# Reviewing a minibinder for a bacterial nucleotidyltransferase

The binder covers a largely helical surface of a bacterial nucleotidyltransferase, where a leucine-rich patch adjoins a cluster of histidines and an aromatic stretch edged with positive charge. It is a 77-residue minibinder with three helices.

Target sequence: MDVVSHDLLKFARLLNSRNGYVLEQLLSPLVVMTTAVHAELTSLAPRLITRHHAHHYLRFAATQEKLYARTGQLKPALYTLRVLLTGIHLMRTGRLETDLGVLGAKLAYVPDLIAAKREAEQVPLPAGAAQRLATDVPRLRAELEAARDASTLPDHADPAAVDALHDLVVRARLG

Starting binder: SEEERKRAVKLAKEIAALLKIILTVKFQDETDPNSEIYQAAENAFDGLLYVEFAEEEDVEEAVKNAKKLMLELIKAL

Predicted complex (target, then binder):
């Protein structure tokens, strides 16, 4: 049994049981393996993504924005930008891209934020960045809401992809 | 090695993305925002998003946080 199949089976058992201790194995970043199960899940993922996912990006951005408001720290500011830009890209293209260097290329101050973040965990913003964030965060939030409303992503996951996901989980358990 | 670490980070983000999708399918009918199950599922979803967004140096913290939130979801079931 490879690691990806093992993690999927543990995750399926977790969702059907109240045993929480299995989760630690499901999310281990030190286990690296590629399998037919992982490849099949990856191929299904685009058909399971919906416009409702924008809600999660908006909610996460609000959490990071509140943390930024309390702390003035670079890390939550950077994550606020990242999650809004990632959500916009997802709604417009149906594809996940999380690299802020790619997503934030049009925001001239973003390379400076990334560079400053690398120097320390608890770093205040570079000069002038707070003013630009005060303008851009509300704009990007509105842009994500508009991108959700204009998205070609469905309101519900593709029923065939949902059936295939269920079938994959059953096959992985029987293996 | 640095290559092994980068692969582990990439795999963690891929697993988080897949778990996020599975949560969406499992909990799509849980719509009452005052429900403890709804709130726990939303928190677990946020934890998985954090793994996906985290810079390489933050991924281990993000995974620990996501695991905690997934355990809280299980307790709410």
């Amino acid at each position: 049994m490879d690691v990806v199949s093992h993690d999927l089976l543990k995750f399926a058992r977790l969702l059907n049981s109240r045993n929480g201790y299995v989760l630690e194995q499901l999310l281990s970043p030190l286990v690296v393996m590629t399998t037919a199960v992982h490849a099949e899940l990856t191929s299904l993922a685009p058909r399971l993504i919906t416009r409702h996912h924008a809600h999660h990006y908006l909610r996460f951005a609000a959490t990071q924005e509140k943390l930024y408001a309390r702390t003035g720290q670079l890390k939550p500011a950077l994550y606020t930008l990242r999650v809004l830009l990632t959500g916009i890209h997802l709604m417009r293209t149906g594809r996940l891209e999380t690299d802020l260097g790619v997503l934030g290329a049009k925001l001239a101050y973003v390379p400076d934020l990334i560079a400053a973040k690398r120097e320390a965990e608890q770093v205040p913003l570079p000069a002038g960045a707070a003013q630009r964030l005060a303008t851009d965060v509300p704009r990007l939030r509105a842009e994500l809401e508009a991108a959700r409303d204009a998205s070609t992503l469905p309101d519900h996951a593709d029923p065939a992809a949902v059936d295939a996901l269920h079938d994959l989980v059953v096959r992985a358990r029987l293996g | 090695s640095e290559e092994e670490r980068k692969r582990a980070v990439k795999l963690a983000k891929e697993i988080a993305a897949l778990l996020k999708i599975i949560l969406t399918v499992k909990f799509q009918d849980e719509t009452d925002p005052n429900s403890e199950i709804y709130q726990a599922a939303e928190n677990a979803f946020d934890g998985l998003l954090y793994v996906e967004f985290a810079e390489e140096e933050d991924v281990e913290e993000a995974v620990k946080n996501a695991k905690k939130l997934m355990l809280e979801l299980i307790k709410a079931l």

All structures and binding outcomes here come from computation, not experiment. Each mutant is built on and compared with the reference, meaning the best design so far, beginning with the starting binder.

## 1. L11N and K26L

Both swaps are in helix 1, where Leu11 rests on target Val32 and Lys26 grazes target Leu15. The pair is expected to enhance affinity and becomes the reference.

The binder repositions, leaving Asn11 without a steady partner. Leu26 lies against target Asn19, Val22 and Leu23, with a backbone hydrogen bond to Asn19. Replacing a charge beside nonpolar side chains plausibly helps, although neither swap is tested alone.

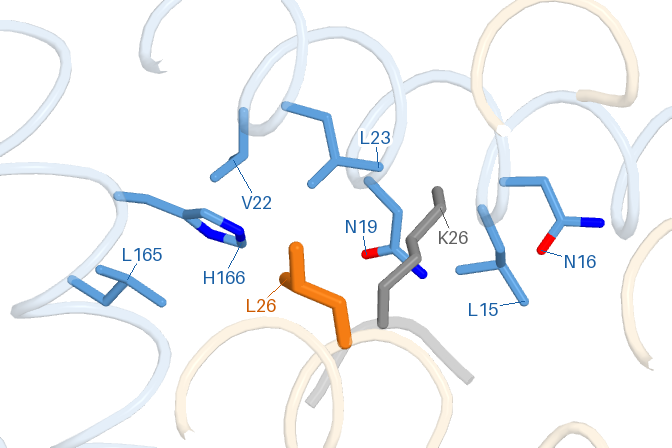
K26L near target Leu15, Asn19, Val22 and Leu23, with the old side chain gray, the new one orange and target residues blue. The close-ups each come from a single predicted structure, whose polar contacts are dashed; the text goes by what most predictions agree on, which may be fewer bonds.

## 2. I22V and T24S

In helix 1, Ile22 contacts target Leu26 and Leu165, while Thr24 sits among target His52, His53 and His56, hydrogen bonding to His53. Trimming both is expected to enhance affinity, and the swaps carry forward.

Val22 retains target Leu165, and Ser24 keeps the hydrogen bond. Elsewhere, binder Glu57 gains a salt bridge to target Lys117. The trimmed residues' own contacts do not explain the gain.

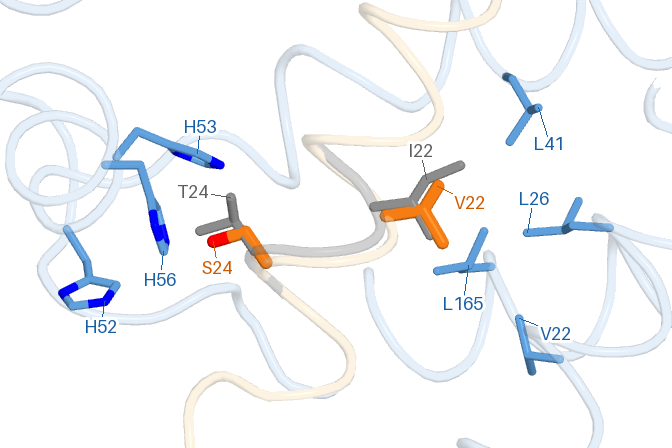
I22V and T24S with target Leu26, His52, His53, His56 and Leu165.

## 3. V25A and F27L

Near the end of helix 1, Val25 touches target Leu48 and Val162, and Phe27 touches target Leu23. This mutant is expected to enhance affinity and takes over as the reference.

Ala25 still meets target Leu48, while Leu27 has no lasting contact. Binder Ile21 now reaches target Ala45 and His53, and binder Leu26 reaches target Leu165. Less bulk may let these neighbors settle closer.

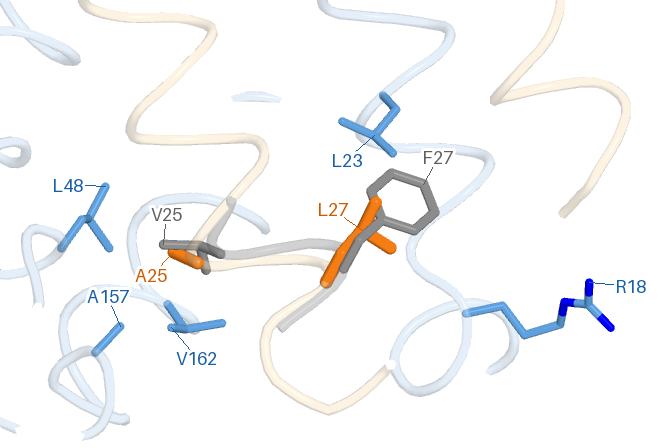
V25A and F27L beside target Leu23, Leu48 and Val162.

## 4. L23W and Q28L

Binder Leu23, in helix 1, meets the target's own Leu23. Gln28, in the following loop, touches target His156 and hydrogen bonds to the backbone of target Ala157. These swaps are expected to reduce affinity and are dropped.

With the binder displaced, Trp23 contacts target Phe11 and Leu15, and Leu28 moves to target His56. The bulky indole or the loss of glutamine's hydrogen bond could be responsible.

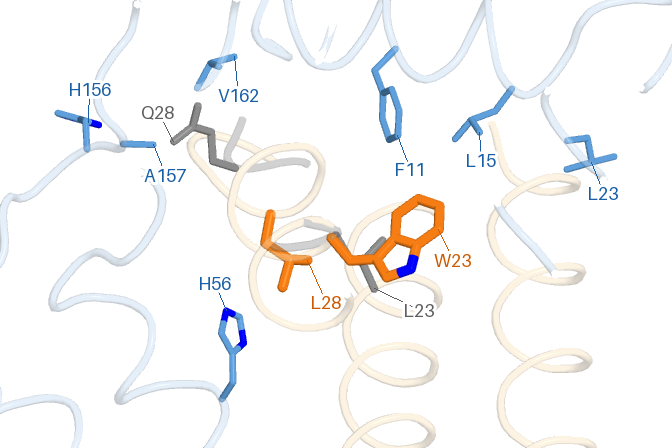
L23W and Q28L with target Phe11, Leu15, Leu23, His56, His156 and Ala157.

## 5. L26M and L77F

Binder Leu26 contacts target Asn19, Val22, Leu23 and Leu165, while the terminal Leu77 skims target Asn19, Gly20 and Leu23. Predicted affinity is about the same, so the reference stands.

Met26 reproduces leucine's contacts, as suits a similarly sized nonpolar side chain. Phe77 leans on target Asn19 and Gly20 without evident benefit.

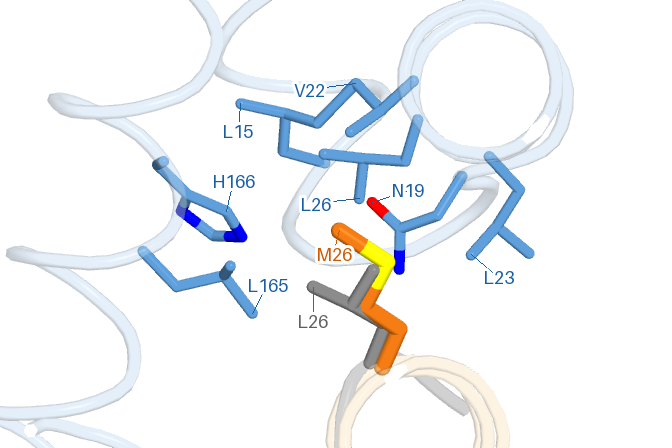
L26M among target Asn19, Val22, Leu23 and Leu165.

## 6. I21N and L77D

Ile21 in helix 1 nestles among target Ala45, Leu48, Ile49 and His53, whereas binder Leu77 only brushes the surface around target Asn19. The mutant is expected to reduce affinity sharply and is discarded.

The binder moves, and Asn21 keeps only target His53 from that pocket. Asp77 touches target Leu9 and forms a salt bridge with target Arg13. A polar amide in a mostly nonpolar pocket is the likelier cost, though the aspartate may contribute.

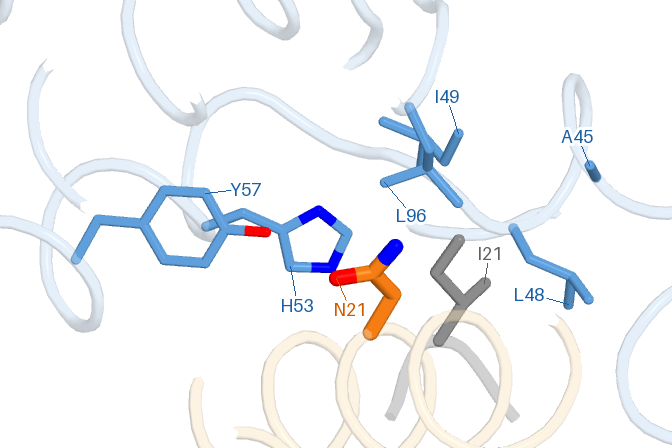
I21N with target Ala45, Leu48, Ile49 and His53.

## 7. E55W and L77Q

Glu55, in the loop after helix 2, touches target Lys117 and makes a backbone hydrogen bond with target Tyr79. Binder Leu77 lies loosely near target Asn19. Little change in affinity is expected, and neither swap is kept.

Trp55 spreads across target Lys75, Leu78, Tyr79 and Lys117, while Gln77 remains peripheral. The broader contact may simply offset the lost hydrogen bond.

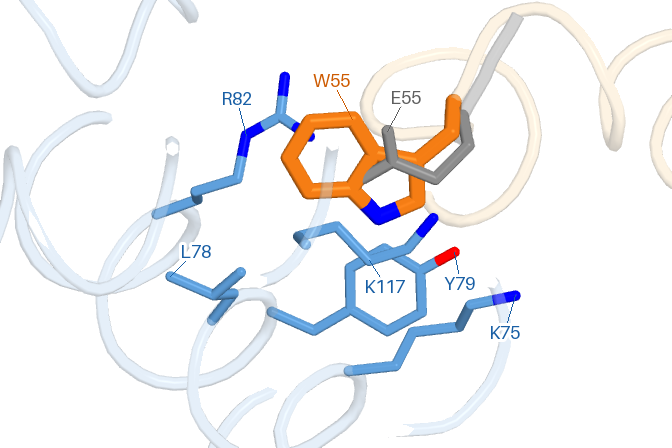
E55W beside target Lys75, Leu78, Tyr79 and Lys117.

## 8. L18Y and E42W

Leu18 in helix 1 rests on target His38 and Leu41. Glu42 in helix 2 hydrogen bonds to target His55 and forms a salt bridge with target Arg59. A large reduction in affinity is expected, leaving the reference in place.

Tyr18 moves to target Thr42, Ala45 and Leu96, and Trp42 lies over target His55, His56 and Arg59 without the polar bonds. Helix 1 loses contacts farther along, suggesting that tyrosine pushes it aside, but tryptophan's share is unresolved.

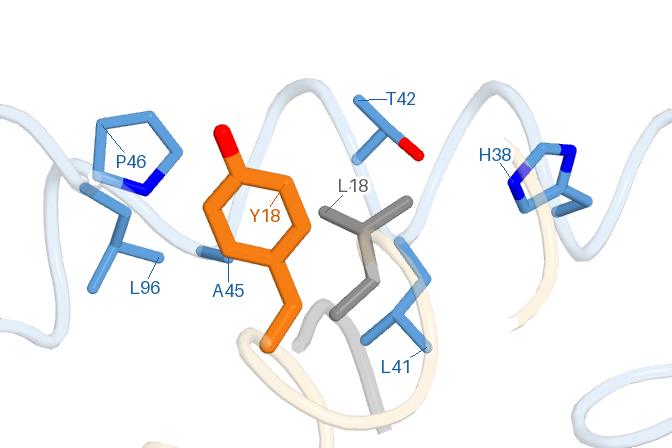
L18Y with target His38, Leu41, Thr42, Ala45 and Leu96.

## 9. L26N and M70F

Binder Leu26 occupies the patch around target Val22, Leu23 and Leu165, and Met70 in helix 3 touches target Leu27. Together the swaps are expected to reduce affinity greatly, so both are dropped.

In the altered pose, Asn26 sits by target Asp7 and Leu8, and Phe70 meets target Phe11, Leu15 and Leu23. Losing a nonpolar side chain at binder position 26 probably hurts, and the new ring may add to the displacement.

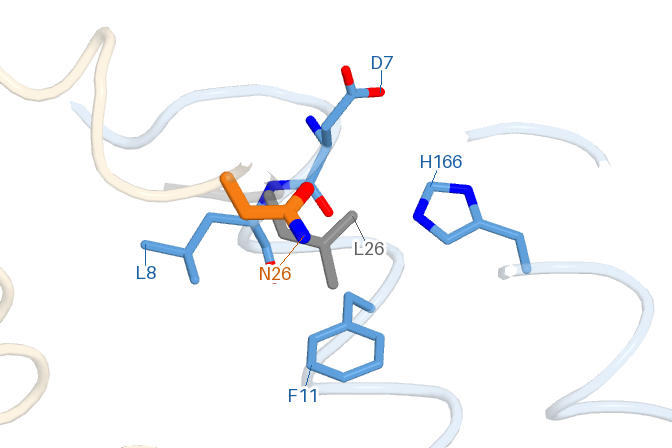
L26N near target Asp7, Leu8 and Phe11, with the old binder laid onto the new pose.

## 10. D46W and L49W

On helix 2, Asp46 forms a salt bridge with target Arg59 and touches target Phe60, while Leu49 fits against target His56, Tyr57 and Phe60. The double tryptophan is expected to reduce affinity severely and is set aside.

Trp46 keeps only target Phe60, and Trp49 contacts target Val83 as the binder shifts. Crowding and the lost charge pair are both plausible causes.

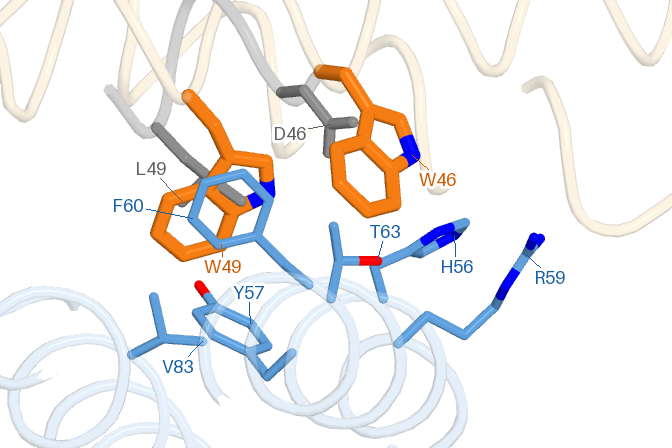
D46W and L49W with target His56, Tyr57, Arg59, Phe60 and Val83.

## 11. Q28F and E42S

Binder Gln28 engages target His156 and Ala157, and binder Glu42 bonds with target His55 and Arg59. Affinity is expected to stay roughly level, and the reference remains.

The binder adjusts, with Phe28 on target His52 and Ser42 scarcely reaching target Arg59. The original polar bonds appear dispensable, although a new hydrogen bond from binder Tyr50 to target Gln64 may compensate.

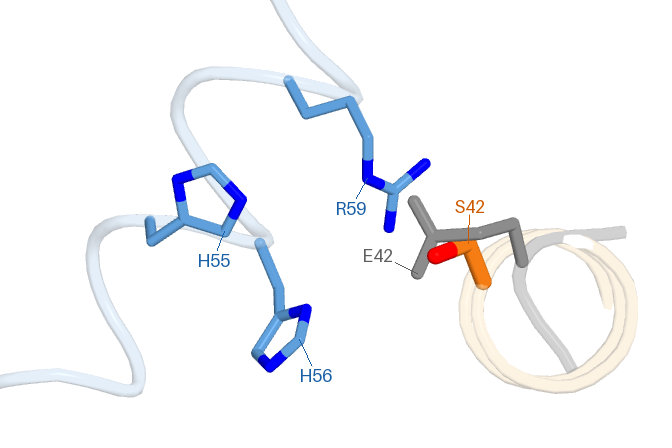
E42S beside target His55, His56 and Arg59.

## 12. N11D and E55I

Asn11 in helix 1 has no consistent partner, while loop residue Glu55 contacts target Tyr79 and Lys117. The prediction is essentially unchanged affinity, and the swaps are not retained.

Asp11 is equally unengaged. Ile55 touches target Lys75 and Lys117 and preserves the backbone hydrogen bond to target Tyr79, suggesting that this position needs no negative charge.

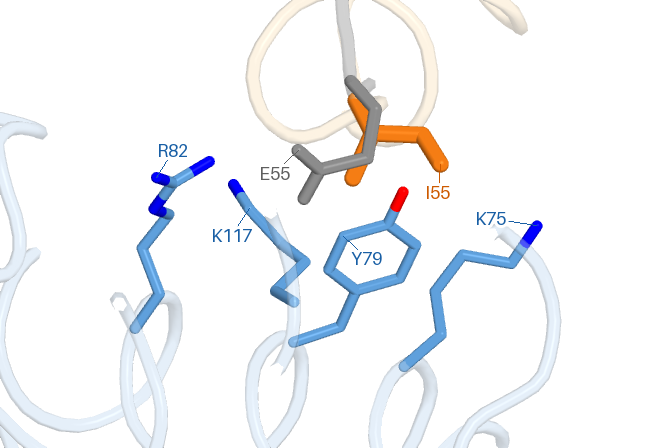
E55I with target Lys75, Tyr79 and Lys117.

## 13. L26V and E42Y

Binder Leu26 lies by target Val22, Leu23 and Leu165, and binder Glu42 pairs with target His55 and Arg59. This mutant is expected to bind about as well as the reference, which stays.

After a change of pose, Val26 meets target Asp7, Leu8 and Phe11, and Tyr42 rests on target His56 and Arg59. Valine may be tolerated because it finds alternative nonpolar partners.

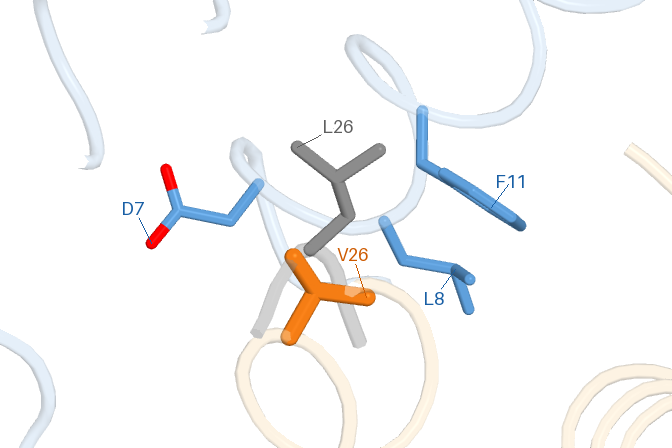
L26V near target Asp7, Leu8 and Phe11, with the old binder overlaid on the new pose.

## 14. E42H and L71V

Binder Glu42 makes its polar bonds to target His55 and Arg59, while Leu71 in helix 3 touches target Leu27. No appreciable effect on affinity is expected, so neither swap carries forward.

His42 hydrogen bonds to target His56 and stays against target Arg59, while Val71 loses steady contact. Binder position 42 seems able to use several kinds of chemistry.

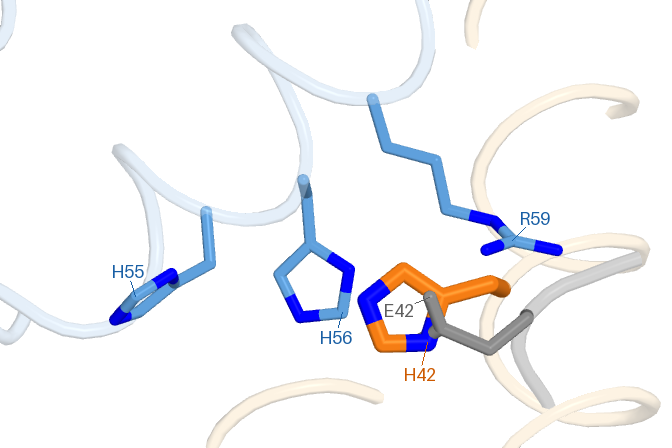
E42H with target His55, His56 and Arg59.

## 15. L18F and D46W

Binder Leu18 contacts target His38 and Leu41, and binder Asp46 pairs with target Arg59 beside target Phe60. The aromatic replacements are expected to reduce affinity and are not kept.

Phe18 touches target Leu41 and Ala45 in a shifted pose. Trp46 covers target Arg59, Phe60 and Thr63 but cannot form the salt bridge. Mutants 8 and 10 also suggest that rings fit these positions poorly, though no swap is isolated.

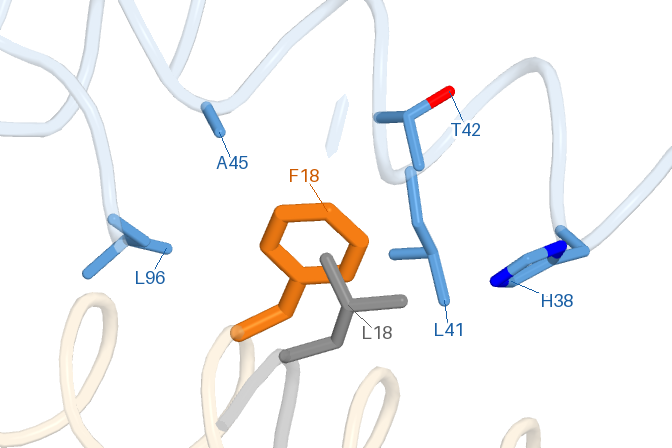
L18F among target His38, Leu41 and Ala45.

## 16. L26P and L77Y

Binder Leu26 combines nonpolar contacts with a backbone hydrogen bond to target Asn19, which binder Leu77 also grazes. A reduction in affinity is expected, and the reference holds.

The binder reorients, with Pro26 touching only target Leu8 and Tyr77 meeting target Leu9 and Ala12. Proline lacks a backbone amide hydrogen and may distort the end of helix 1, although tyrosine's effect cannot be separated.

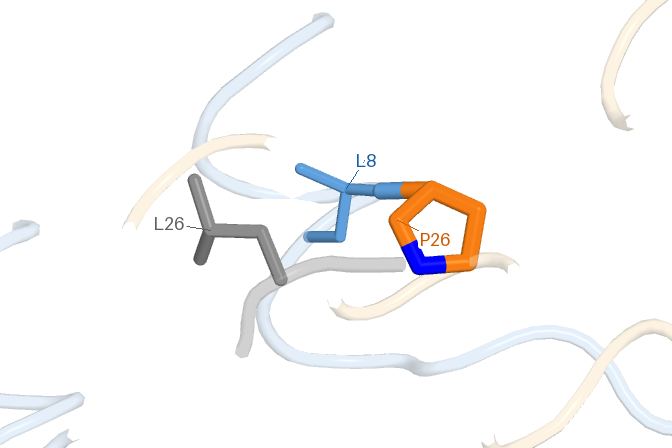
L26P beside target Leu8, with the old binder superimposed on the new pose.

## 17. E14Q and L27M

In helix 1, Glu14 just reaches target His38, and Leu27 has no stable partner. Expected affinity hardly moves, so the reference is unchanged.

Gln14 hydrogen bonds to target His38, and Met27 finds target His56. The binder also shifts, costing its Leu18, Ile21 and Ala25 some contacts. The same losses occur in mutants 9 and 10, so they may not by themselves explain those outcomes.

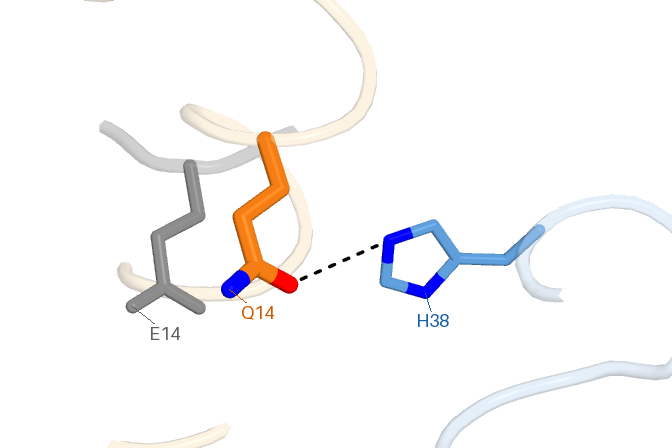
E14Q next to target His38.

## 18. L19S and S24T

In helix 1, Leu19 lightly touches target Leu26, and Ser24 hydrogen bonds to target His53. The pair is expected to enhance affinity and becomes the reference.

In the adjusted pose, Ser19 only skims target Leu26 and Leu27. Thr24 rests against target His52 and His53 and hydrogen bonds to target His56. Its methyl group may improve the fit, but the reverse swap accompanies a gain in mutant 2, so threonine cannot simply take the credit.

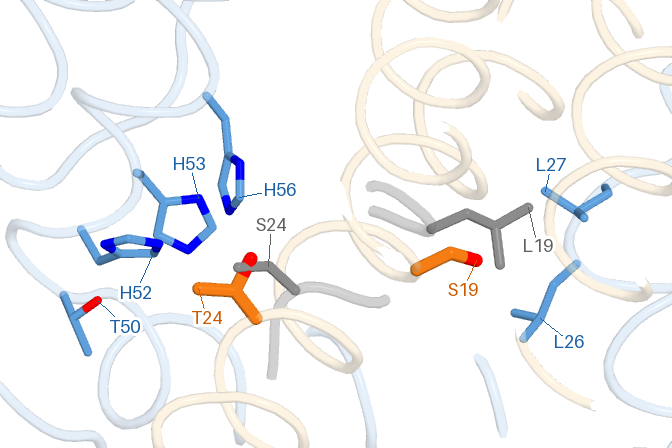
L19S and S24T with target Leu26, Leu27, His52, His53 and His56.

## The overall best design

Mutant 18 ranks highest and is expected to enhance affinity greatly over the starting binder. It carries L11N, L19S, I22V, V25A, K26L and F27L, with position 24 back at threonine. Its interface is predicted with confidence.

Final binder: SEEERKRAVKNAKEIAALSKIVLTALLQDETDPNSEIYQAAENAFDGLLYVEFAEEEDVEEAVKNAKKLMLELIKAL

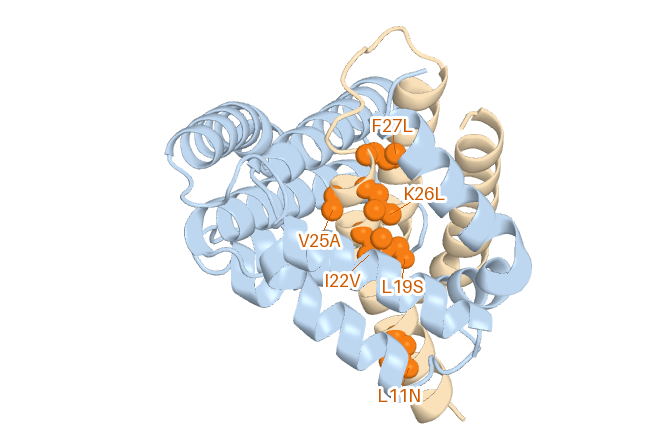
The final complex, with the target pale blue, the binder pale orange and side chains that differ from the start as orange spheres.

## What this target wants

Because the swaps come in pairs, preferences at single positions are inferences. On binder helix 1, the predictions favor modestly sized nonpolar side chains: Leu18 against target Leu41, Ile21 and Ala25 around target Leu48, and Val22 and Leu26 against target Leu165. Methionine or valine also serves at binder position 26. A small hydroxyl side chain at binder position 24 suits the target's histidines.

On helix 2, they favor Asp46 opposite target Arg59 and Leu49 against target His56, Tyr57 and Phe60. Binder Tyr50 and Phe53 cover the region around target Phe60 and Tyr79, while binder Glu57 and Asp58 pair with target Lys117 and Lys75, though these four are never varied. Binder positions 42 and 55 accept diverse replacements without predicted gain.

The predictions argue against aromatic bulk at binder positions 18, 23, 46 and 49, asparagine at 21, and lysine, asparagine or proline at 26.